Sequence changes in a nanobody modelled against NlpE

The target was the putative lipoprotein NlpE involved in copper resistance, from Flavobacteriaceae.

Target sequence: MNLKLTSIGLLSAALLAVGCNEKPKKEETTTSTEEKMVDTHTSENSLDWNGTYKGILPCADCEGIETSLLLNLDKTYIVTTTYLGKEEEPSEKSGSFTWNAKGNQITLDGDKNQQYAVGENTLTKLDNQGAKIEGALANKYVLNKEQIISDEALTGKKWRLVKLMGQPVSEIGKATSEPFIQFFAEENRVSGNAGCNSFTGSYTLKEGNRFETSKLASTMKACLDMKVESQFMGILEKADTYTIKDGVLSITKARMAPLAVFELAK

Starting nanobody: EVKLVESGGGLVQPGGSLRLSCAASGFTFTIDFMGWYRQTPGKQRDLVADILSDGDPNYGDSVKGRFTISRDNTKNTVYLQMNSLKPEDTAVYYCAALVAGGGGRAYWGQGTQVTVSS

The two are predicted to dock like this:
């Protein structure tokens, strides 16, 4: 559709501030009664917008803002940001988002500085007027939807933990429950028991047998011996690669020795 | 609104049986784990049993062989059959649900009292 360019508010405010926007989507419909029927196809009702979007947004006083924005079907979100070139931990915020009347843009928590145009596998950050951010960096305000990579060898199976850091689990401590991990292809869910507490979260697979997990929700009880759980959960935080051979799953960091080793359970 | 509603608690003599139910409503994501935890005054909540969305159960040591957990995914309902009840099973029993979607969350019911009295 056409681009609304000239907004005076766009030039005067936090013009150099990071966290800006990109252009809205095109419009297929127009004027008459028949054109109302085409308006029923919106990003909200026609696109697979649920998922995680990542990119590096422009930053006036840093190398960039590494941004990960999860949109859930219940219209909640989680955004994680890291200011690159600074020694700071990632910042996480959650809340809800709303669609605009046209169903092609969202706003996080009603915050006009957090508006995005929803495209096919993209979120484009908009300015506080809901317009495309103009200038030399205009095309850098795009977050791209993570591709879903699957691996049938990994998913749908219960993986029983047998070693941590080269040591049999039984020699590390006495787990109250059998530690295991299971990956589900549907909704990219990961669940398990860490030896004391059950846990669940999401995961992502990447090229080269890489993986990562979200923060994991868990039951929060204390057991007498937490050594297995502490090591296992710590390894899940660090690991980025997996291999499967002959019913054995190993997870590692880079090309180091396996941090955790699992066997297929029945 | 997400909600977990327990039922089936009560008073029973040693050796008796009770069946707990917990119905989950308002969830828009798959519930990964459903289960029961119990708490006596002055103590932490202990796992009684939980069950993964594929039907794989897990039991606390003190209840293995006496309690059976099951779930009906079409109703988002979890059941705990408690047999051969002992006085040490007396506690408030809480339903719990773990959900990966929505950034991963744990939800808890209000609890139902189980009392095993000689």
């Amino acid at each position: 559709m056409n681009l609304k360019l000239t907004s005076i508010g766009l030039l005067s405010a936090a013009l150099l501030a990071v966290g800006c926007n990109e252009k809205p989507k095109k419009e297929e419909t127009t004027t008459s009664t028949e054109e109302k029927m085409v308006d029923t196809h919106t990003s909200e009702n026609s696109l697979d917008w649920n998922g995680t979007y990542k990119g590096i947004l422009p930053c006036a006083d840093c190398e960039g803002i590494e941004t990960s924005l999860l949109l859930n079907l219940d219209k909640t979100y989680i955004v994680t940001t890291t200011y690159l070139g600074k020694e700071e931990e990632p910042s996480e915020k959650s809340g809800s988002f709303t669609w605009n009347a046209k169903g092609n843009q969202i706003t996080l928590d009603g915050d006009k500085n957090q508006q995005y145009a929803v495209g096919e596998n993209t979120l484009t950050k908009l300015d506080n007027q809901g317009a495309k951010i103009e200038g030399a960096l205009a095309n850098k305000y795009v977050l791209n939807k993570e591709q879903i990579i699957s691996d049938e060898a990994l998913t749908g199976k219960k993986w029983r933990l047998v070693k941590l850091m080269g040591q049999p689990v039984s020699e590390i401590g006495k787990a109250t429950s059998e530690p295991f991990i299971q990956f589900f292809a549907e909704e990219n869910r990961v669940s398990g028991n860490a030896g004391c507490n059950s846990f669940t979260g999401s995961y992502t697979l990447k090229e080269g047998n890489r993986f990562e997990t979200s923060k994991l929700a868990s039951t929060m009880k204390a057991c007498l011996d937490m050594k297995v759980e502490s090591q296992f959960m710590g390894i899940l935080e660090k690991a980025d690669t997996y291999t499967i051979k002959d019913g054995v799953l190993s997870i590692t960091k880079a090309r180091m020795a396996p941090l955790a080793v699992f066997e297929l359970a029945k | 609104e997400v909600k977990l509603v327990e039922s089936g608690g009560g008073l029973v003599q040693p050796g008796g049986s009770l069946r707990l139910s917990c119905a989950a409503s308002g969830f828009t994501f798959t519930i990964d784990f459903m289960g029961w935890y119990r708490q006596t005054p002055g103590k932490q909540r202990d796992l009684v049993a939980d069950i993964l969305s594929d039907g794989d159960p897990n039991y606390g040591d003190s209840v293995k062989g006496r309690f059976t957990i099951s779930r009906d995914n079409t109703k988002n309902t979890v059941y705990l059959q408690m047999n051969s009840l002992k006085p040490e099973d007396t506690a408030v029993y809480y339903c719990a649900a773990l959900v990966a979607g929505g950034g991963g969350r744990a939800y808890w019911g209000q609890g139902t009292q189980v009392t095993v009295s000689s």

Every structure and binding effect described here was computed rather than measured.

The first design made Gly101→Arg + Arg105→Tyr + Ala106→Ile in CDR3 (numbered sequentially along each chain). Gly101 had no stable partner, Arg105 grazed the target's Thr76 and Ala217, and Ala106 grazed its Ser218. With these changes, predicted affinity climbed. Arg101 formed a salt bridge with target Glu92, Tyr105 lay against the target's Glu88 to Pro90, and Ile106 covered its Ala217 to Thr219. Charge pairing and extra buried surface probably helped, though no single change could be credited. All three were carried forward.

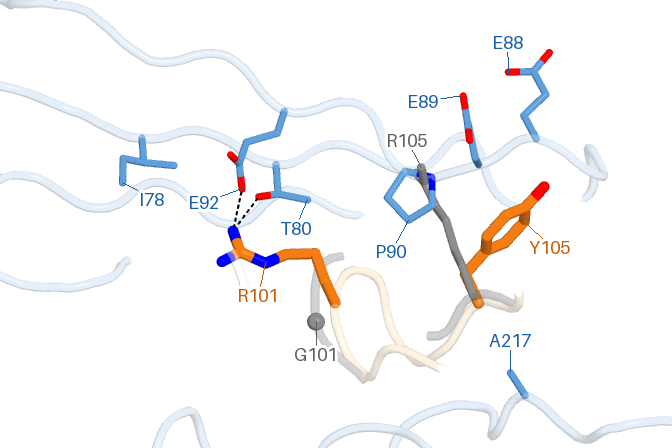
Arg105→Tyr and Gly101→Arg near target Glu88, Pro90 and Glu92, with old side chains gray, new ones orange and target residues blue. Only one of the repeated predictions is pictured each time, with dashes for its possible hydrogen bonds; only those that persist from model to model count as bonds in the text.

Gly104→Tyr put a ring on a CDR3 residue that had brushed target Thr200, Gly201 and Ala217. The prediction was that the target would be held far more weakly than by the best design so far. No reliable pose emerged, so crowding of the loop was only a possible explanation.

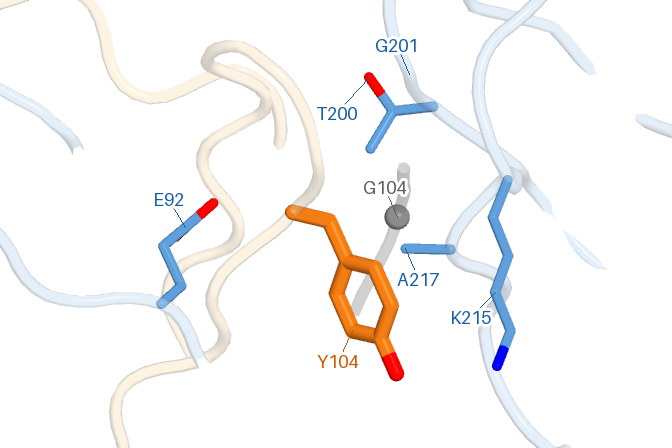
Gly104→Tyr, with target Thr200, Gly201, Lys215 and Ala217.

Leu52→Phe altered a CDR2 residue that rested on target Phe180 and Phe184. This variant was predicted to bind more favorably than the best design so far. Phe52 sat against target Phe184 and Ser191, while the binder's framework residues Tyr37 and Trp108 gained packing with target Met220. The ring may have suited this aromatic patch and seated the framework better. The change was kept, and this design became the parent.

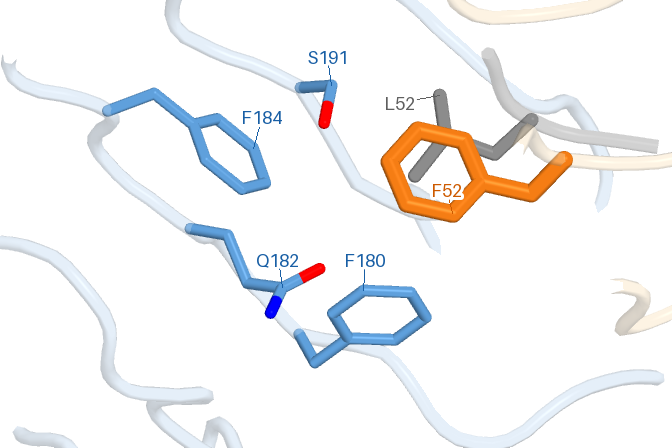
Leu52→Phe beside target Phe180, Phe184 and Ser191.

Arg101→Pro replaced an arginine that, in the new parent, lay against target Asn72 and formed a salt bridge with its Asp74. With proline there, computed affinity fell steeply. Pro101 found no lasting partner. Losing the charge pair probably hurt, and proline may also have constrained the loop unfavorably.

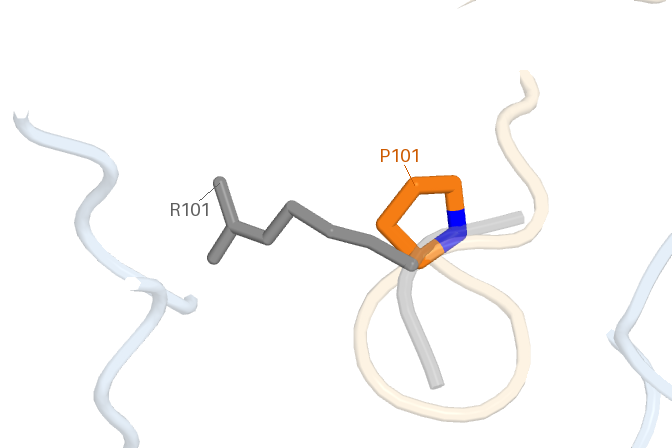
Arg101→Pro, with no target residue near enough to draw.

The next design combined Asp32→Phe + Asp56→Asn + Ala100→Arg. In CDR1, Asp32 had a salt bridge to target Arg189 and a hydrogen bond to its Thr200. Asp56 in CDR2 skimmed target Lys158, and Ala100 in CDR3 nestled against target Arg189 and Gly201. The modelled hold on the target was much weaker, and the binder could not be placed with confidence. Removing an acid and adding a positive charge beside target Arg189 was a plausible cause.

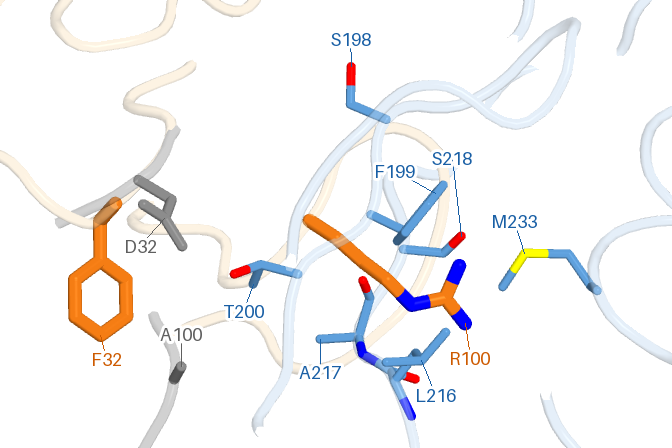
Ala100→Arg and Asp32→Phe laid onto the earlier pose, with target Ser198, Phe199 and Thr200.

Phe29→Tyr + Asn58→Ser + Gly104→Pro spanned all three CDRs. Phe29 had leaned on target Asp74, Asn58 had lightly touched a patch including target Ser177 and Lys221, and Gly104 shared a backbone hydrogen bond with target Lys215. In the modelled complex, this variant bound far less favorably than the best design so far. Ser58 hydrogen-bonded to target Ser177 and Lys221, and Pro104 met target Leu216 and Ala217, but Tyr29 made only glancing contacts and the binder's Thr30 lost target Glu187 and Arg189. Those losses, and proline's lack of an amide hydrogen, may have outweighed the gains.

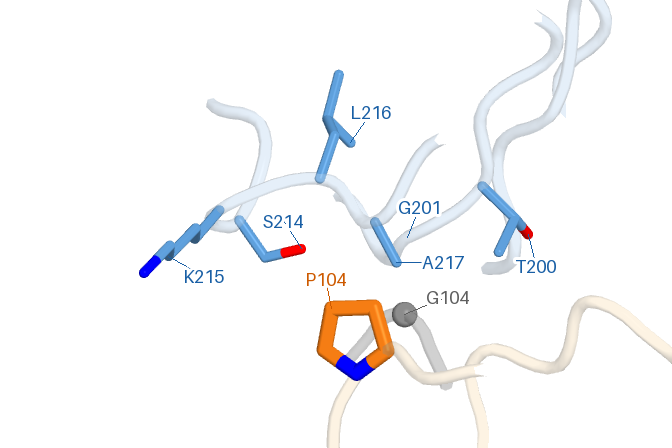
Gly104→Pro near target Lys215, Leu216 and Ala217.

Asp56→Gln + Arg101→Trp + Gly102→Tyr changed, respectively, the light contact with target Lys158, the salt bridge to its Asp74, and a glycine whose backbone bonded to its Ser202. Where these changes were made, predicted affinity dropped sharply. Gln56 hydrogen-bonded to target Lys158, and both rings settled on target Thr80 and Pro90. The added packing apparently could not replace the loop's original polar contacts.

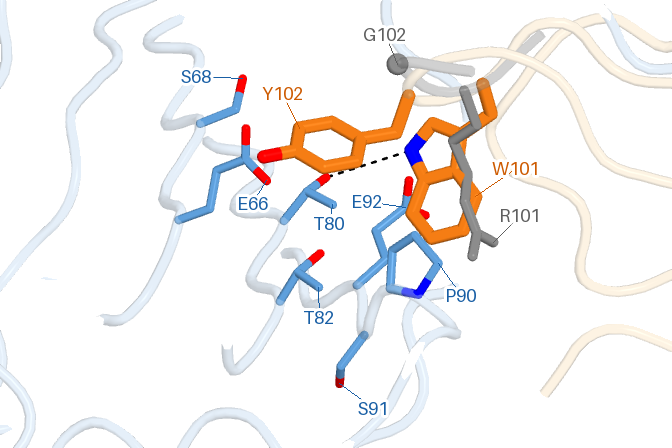
Arg101→Trp and Gly102→Tyr near target Ser68, Thr80, Pro90 and Glu92.

Asn58→Gln + Leu98→Tyr + Gly103→Leu enlarged the loosely engaged Asn58 and two CDR3 residues. Leu98 had rested on target Thr200 and Ser218, and the Gly103 backbone had bonded to target Ser202. This design was expected to hold the target far more weakly. Gln58 hydrogen-bonded to target Ser177 and Ser198, and Tyr98 met target Thr200 and Thr219, but Leu103 had no persistent contact. The lost backbone bond or the bulk at 98 could have been responsible.

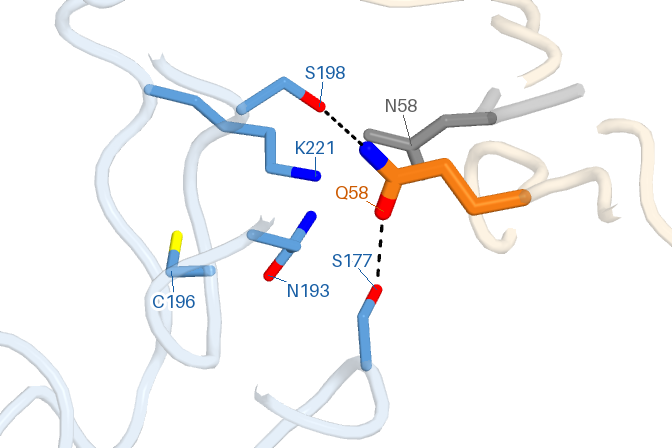
Asn58→Gln among target Ser177, Ser198 and Lys221.

Arg101→Gly restored the starting residue, removing the side chain that reached target Asn72 and Asp74. The variant was predicted to bind less favorably than the best design so far. Gly101 made no stable contact, and the pose shifted. Made alone, this change suggested that the arginine itself contributed, probably through its reach and charge.

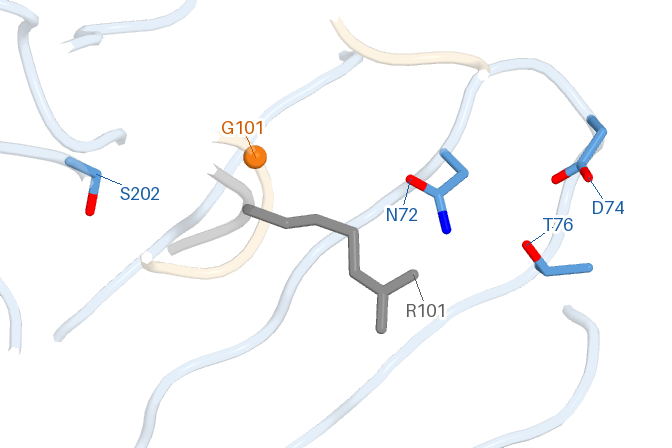
Arg101→Gly, with target Asn72 and Asp74.

In Asp56→Leu + Tyr59→Lys + Gly104→Met, the old residues were the aspartate near target Lys158, a CDR2 tyrosine whose backbone bonded to target Lys221, and the glycine paired with target Lys215. With these changes, computed affinity plunged. There was no dependable pose to interpret, though a side chain at 104 or a new positive charge near target Lys221 might have interfered.

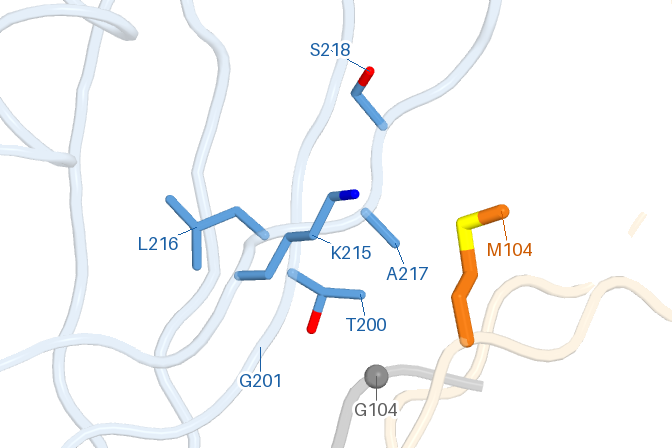
Gly104→Met, with target Thr200, Lys215 and Ala217.

Gly104→Tyr was then tried on the Phe52 background, where the glycine had its backbone bond to target Lys215. The target was predicted to be held more weakly. Tyr104 found no steady partner, the binder shifted, and its Phe29 moved against target Glu187 and Arg189 as its Thr30 left them. A disturbance in CDR3 thus seemed to spread to CDR1.

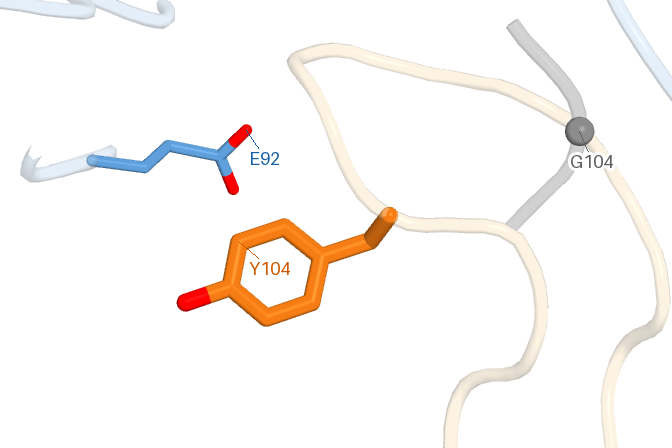
Gly104→Tyr, with target Glu92.

Ala100→Val added two methyl groups to the residue lying against target Arg189 and Gly201. Its computed binding was less favorable than that of the best design so far. Val100 kept both partners and reached target Ser202, but the pose moved, parting the binder's Asp32 from target Thr200 and its Tyr37 from target Met220. The site probably had little room for a branched side chain.

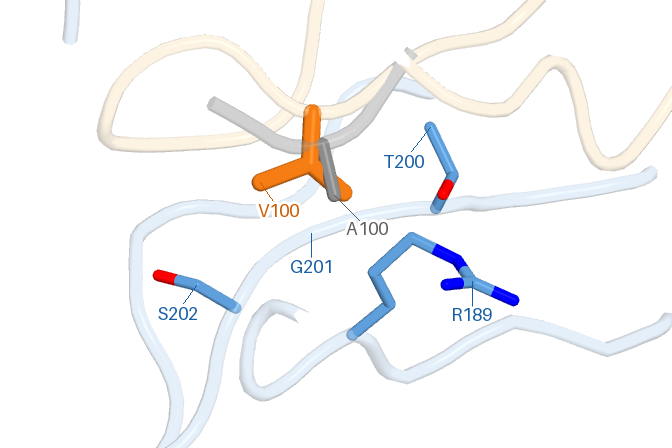
Ala100→Val beside target Arg189, Gly201 and Ser202.

Gly104→Asn placed a modest polar side chain at the backbone contact with target Lys215. Here predicted affinity fell a long way. Asn104 did not engage the target, and the pose shifted. Since asparagine fared poorly as tyrosine had, the position likely depended on glycine's small size or backbone freedom.

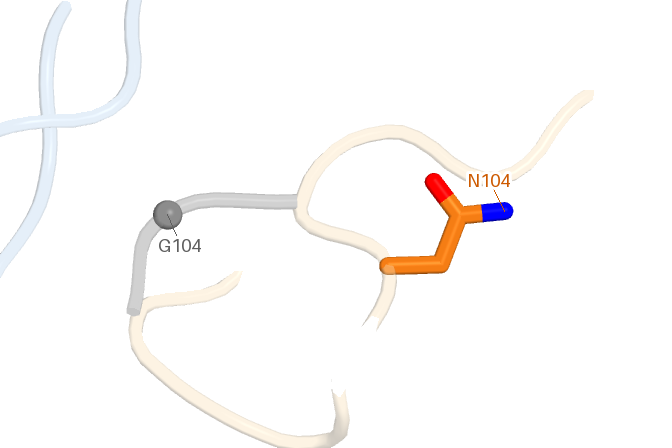
Gly104→Asn, with no target residue close enough to show.

Thr30→Ile changed a CDR1 residue that bonded to target Glu187 through both backbone and side chain and lay against target Arg189. The computed hold on the target became much weaker. Ile30 merely grazed that arginine. Isoleucine keeps threonine's branching but lacks its hydroxyl, so the lost hydrogen bonding was the likely cause.

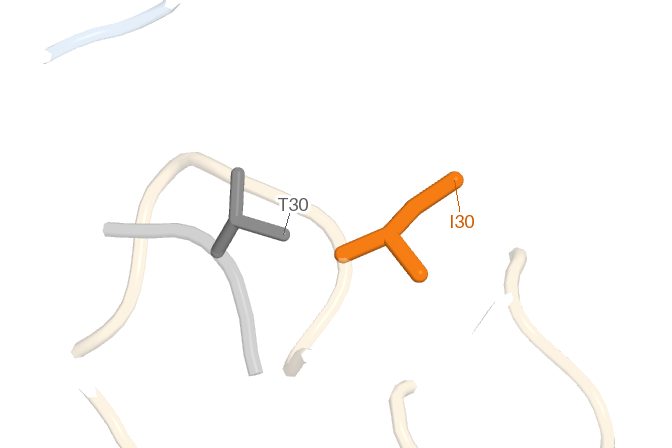
Thr30→Ile, with no target residue within drawing range.

Asp54→Gln + Arg101→Trp + Gly104→Arg changed a CDR2 aspartate with no steady contact, along with the partners of target Asp74 and Lys215. This variant was expected to bind far less favorably than the best design so far. In a shifted pose, Gln54 brushed target Gln182 and Phe184, Trp101 lay against target Glu187 and Ser202, and Arg104 was unengaged. Either CDR3 change could have accounted for the loss.

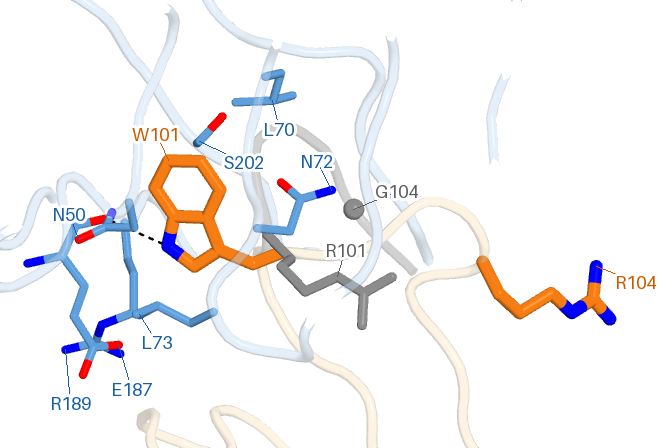
Arg101→Trp and Gly104→Arg, with target Asn72, Glu187 and Ser202.

Thr28→Pro altered a CDR1 residue that only skimmed target Leu73 and Asp74. With this change, predicted affinity was essentially preserved. Pro28 rested on target Leu73, probably exchanging one minor contact for another, and it was not carried forward.

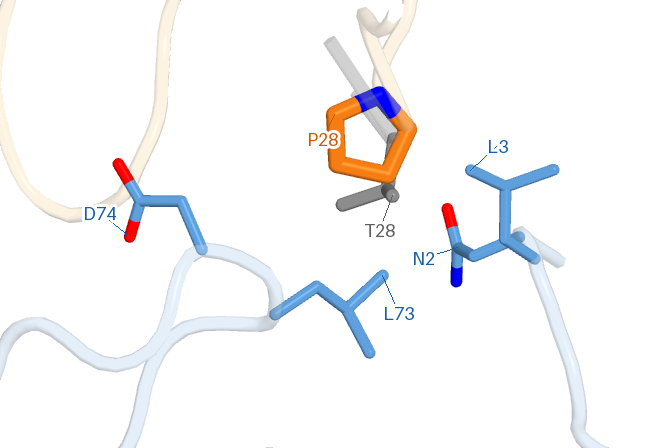
Thr28→Pro near target Leu73 and Asp74.

The best design overall carried Leu52→Phe + Gly101→Arg + Arg105→Tyr + Ala106→Ile. It was predicted to bind far better than the start, with a confidently modelled interface.

Final nanobody: EVKLVESGGGLVQPGGSLRLSCAASGFTFTIDFMGWYRQTPGKQRDLVADIFSDGDPNYGDSVKGRFTISRDNTKNTVYLQMNSLKPEDTAVYYCAALVARGGGYIYWGQGTQVTVSS

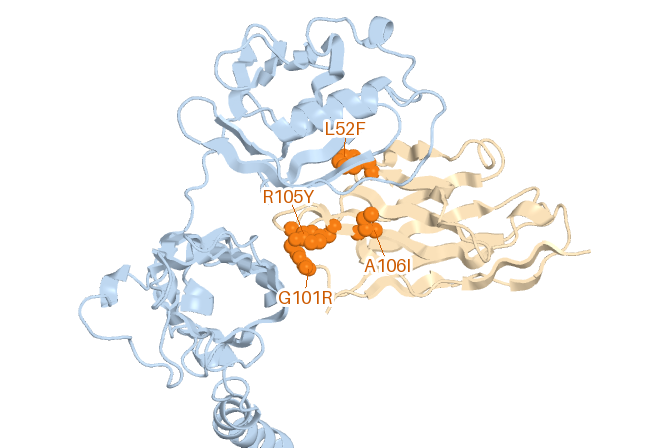
The final complex, with the target pale blue, the binder pale orange and side chains that differ from the start as orange spheres.

The predictions favored a binder with polar CDR1 anchors: a hydroxyl at 30 for target Glu187 and, on less direct evidence, an acid at 32 for target Arg189. They preferred phenylalanine to leucine at 52, against target Phe184, with framework Tyr37 and Trp108 on target Met220. In CDR3 they favored a small alanine at 100, arginine at 101 within reach of target Asp74, and glycines at 102 to 104, whose backbones bonded to target Ser202 and Lys215. Of those glycines, only 104 was tested alone. Leu98 on target Thr200 and Ser218 and Tyr105, by then on target Ile78, added packing, though neither effect was isolated. The predictions argued against adding side chains to the glycine stretch, placing proline at 101, and trading polar anchors for hydrophobic bulk, even where that brought new contacts.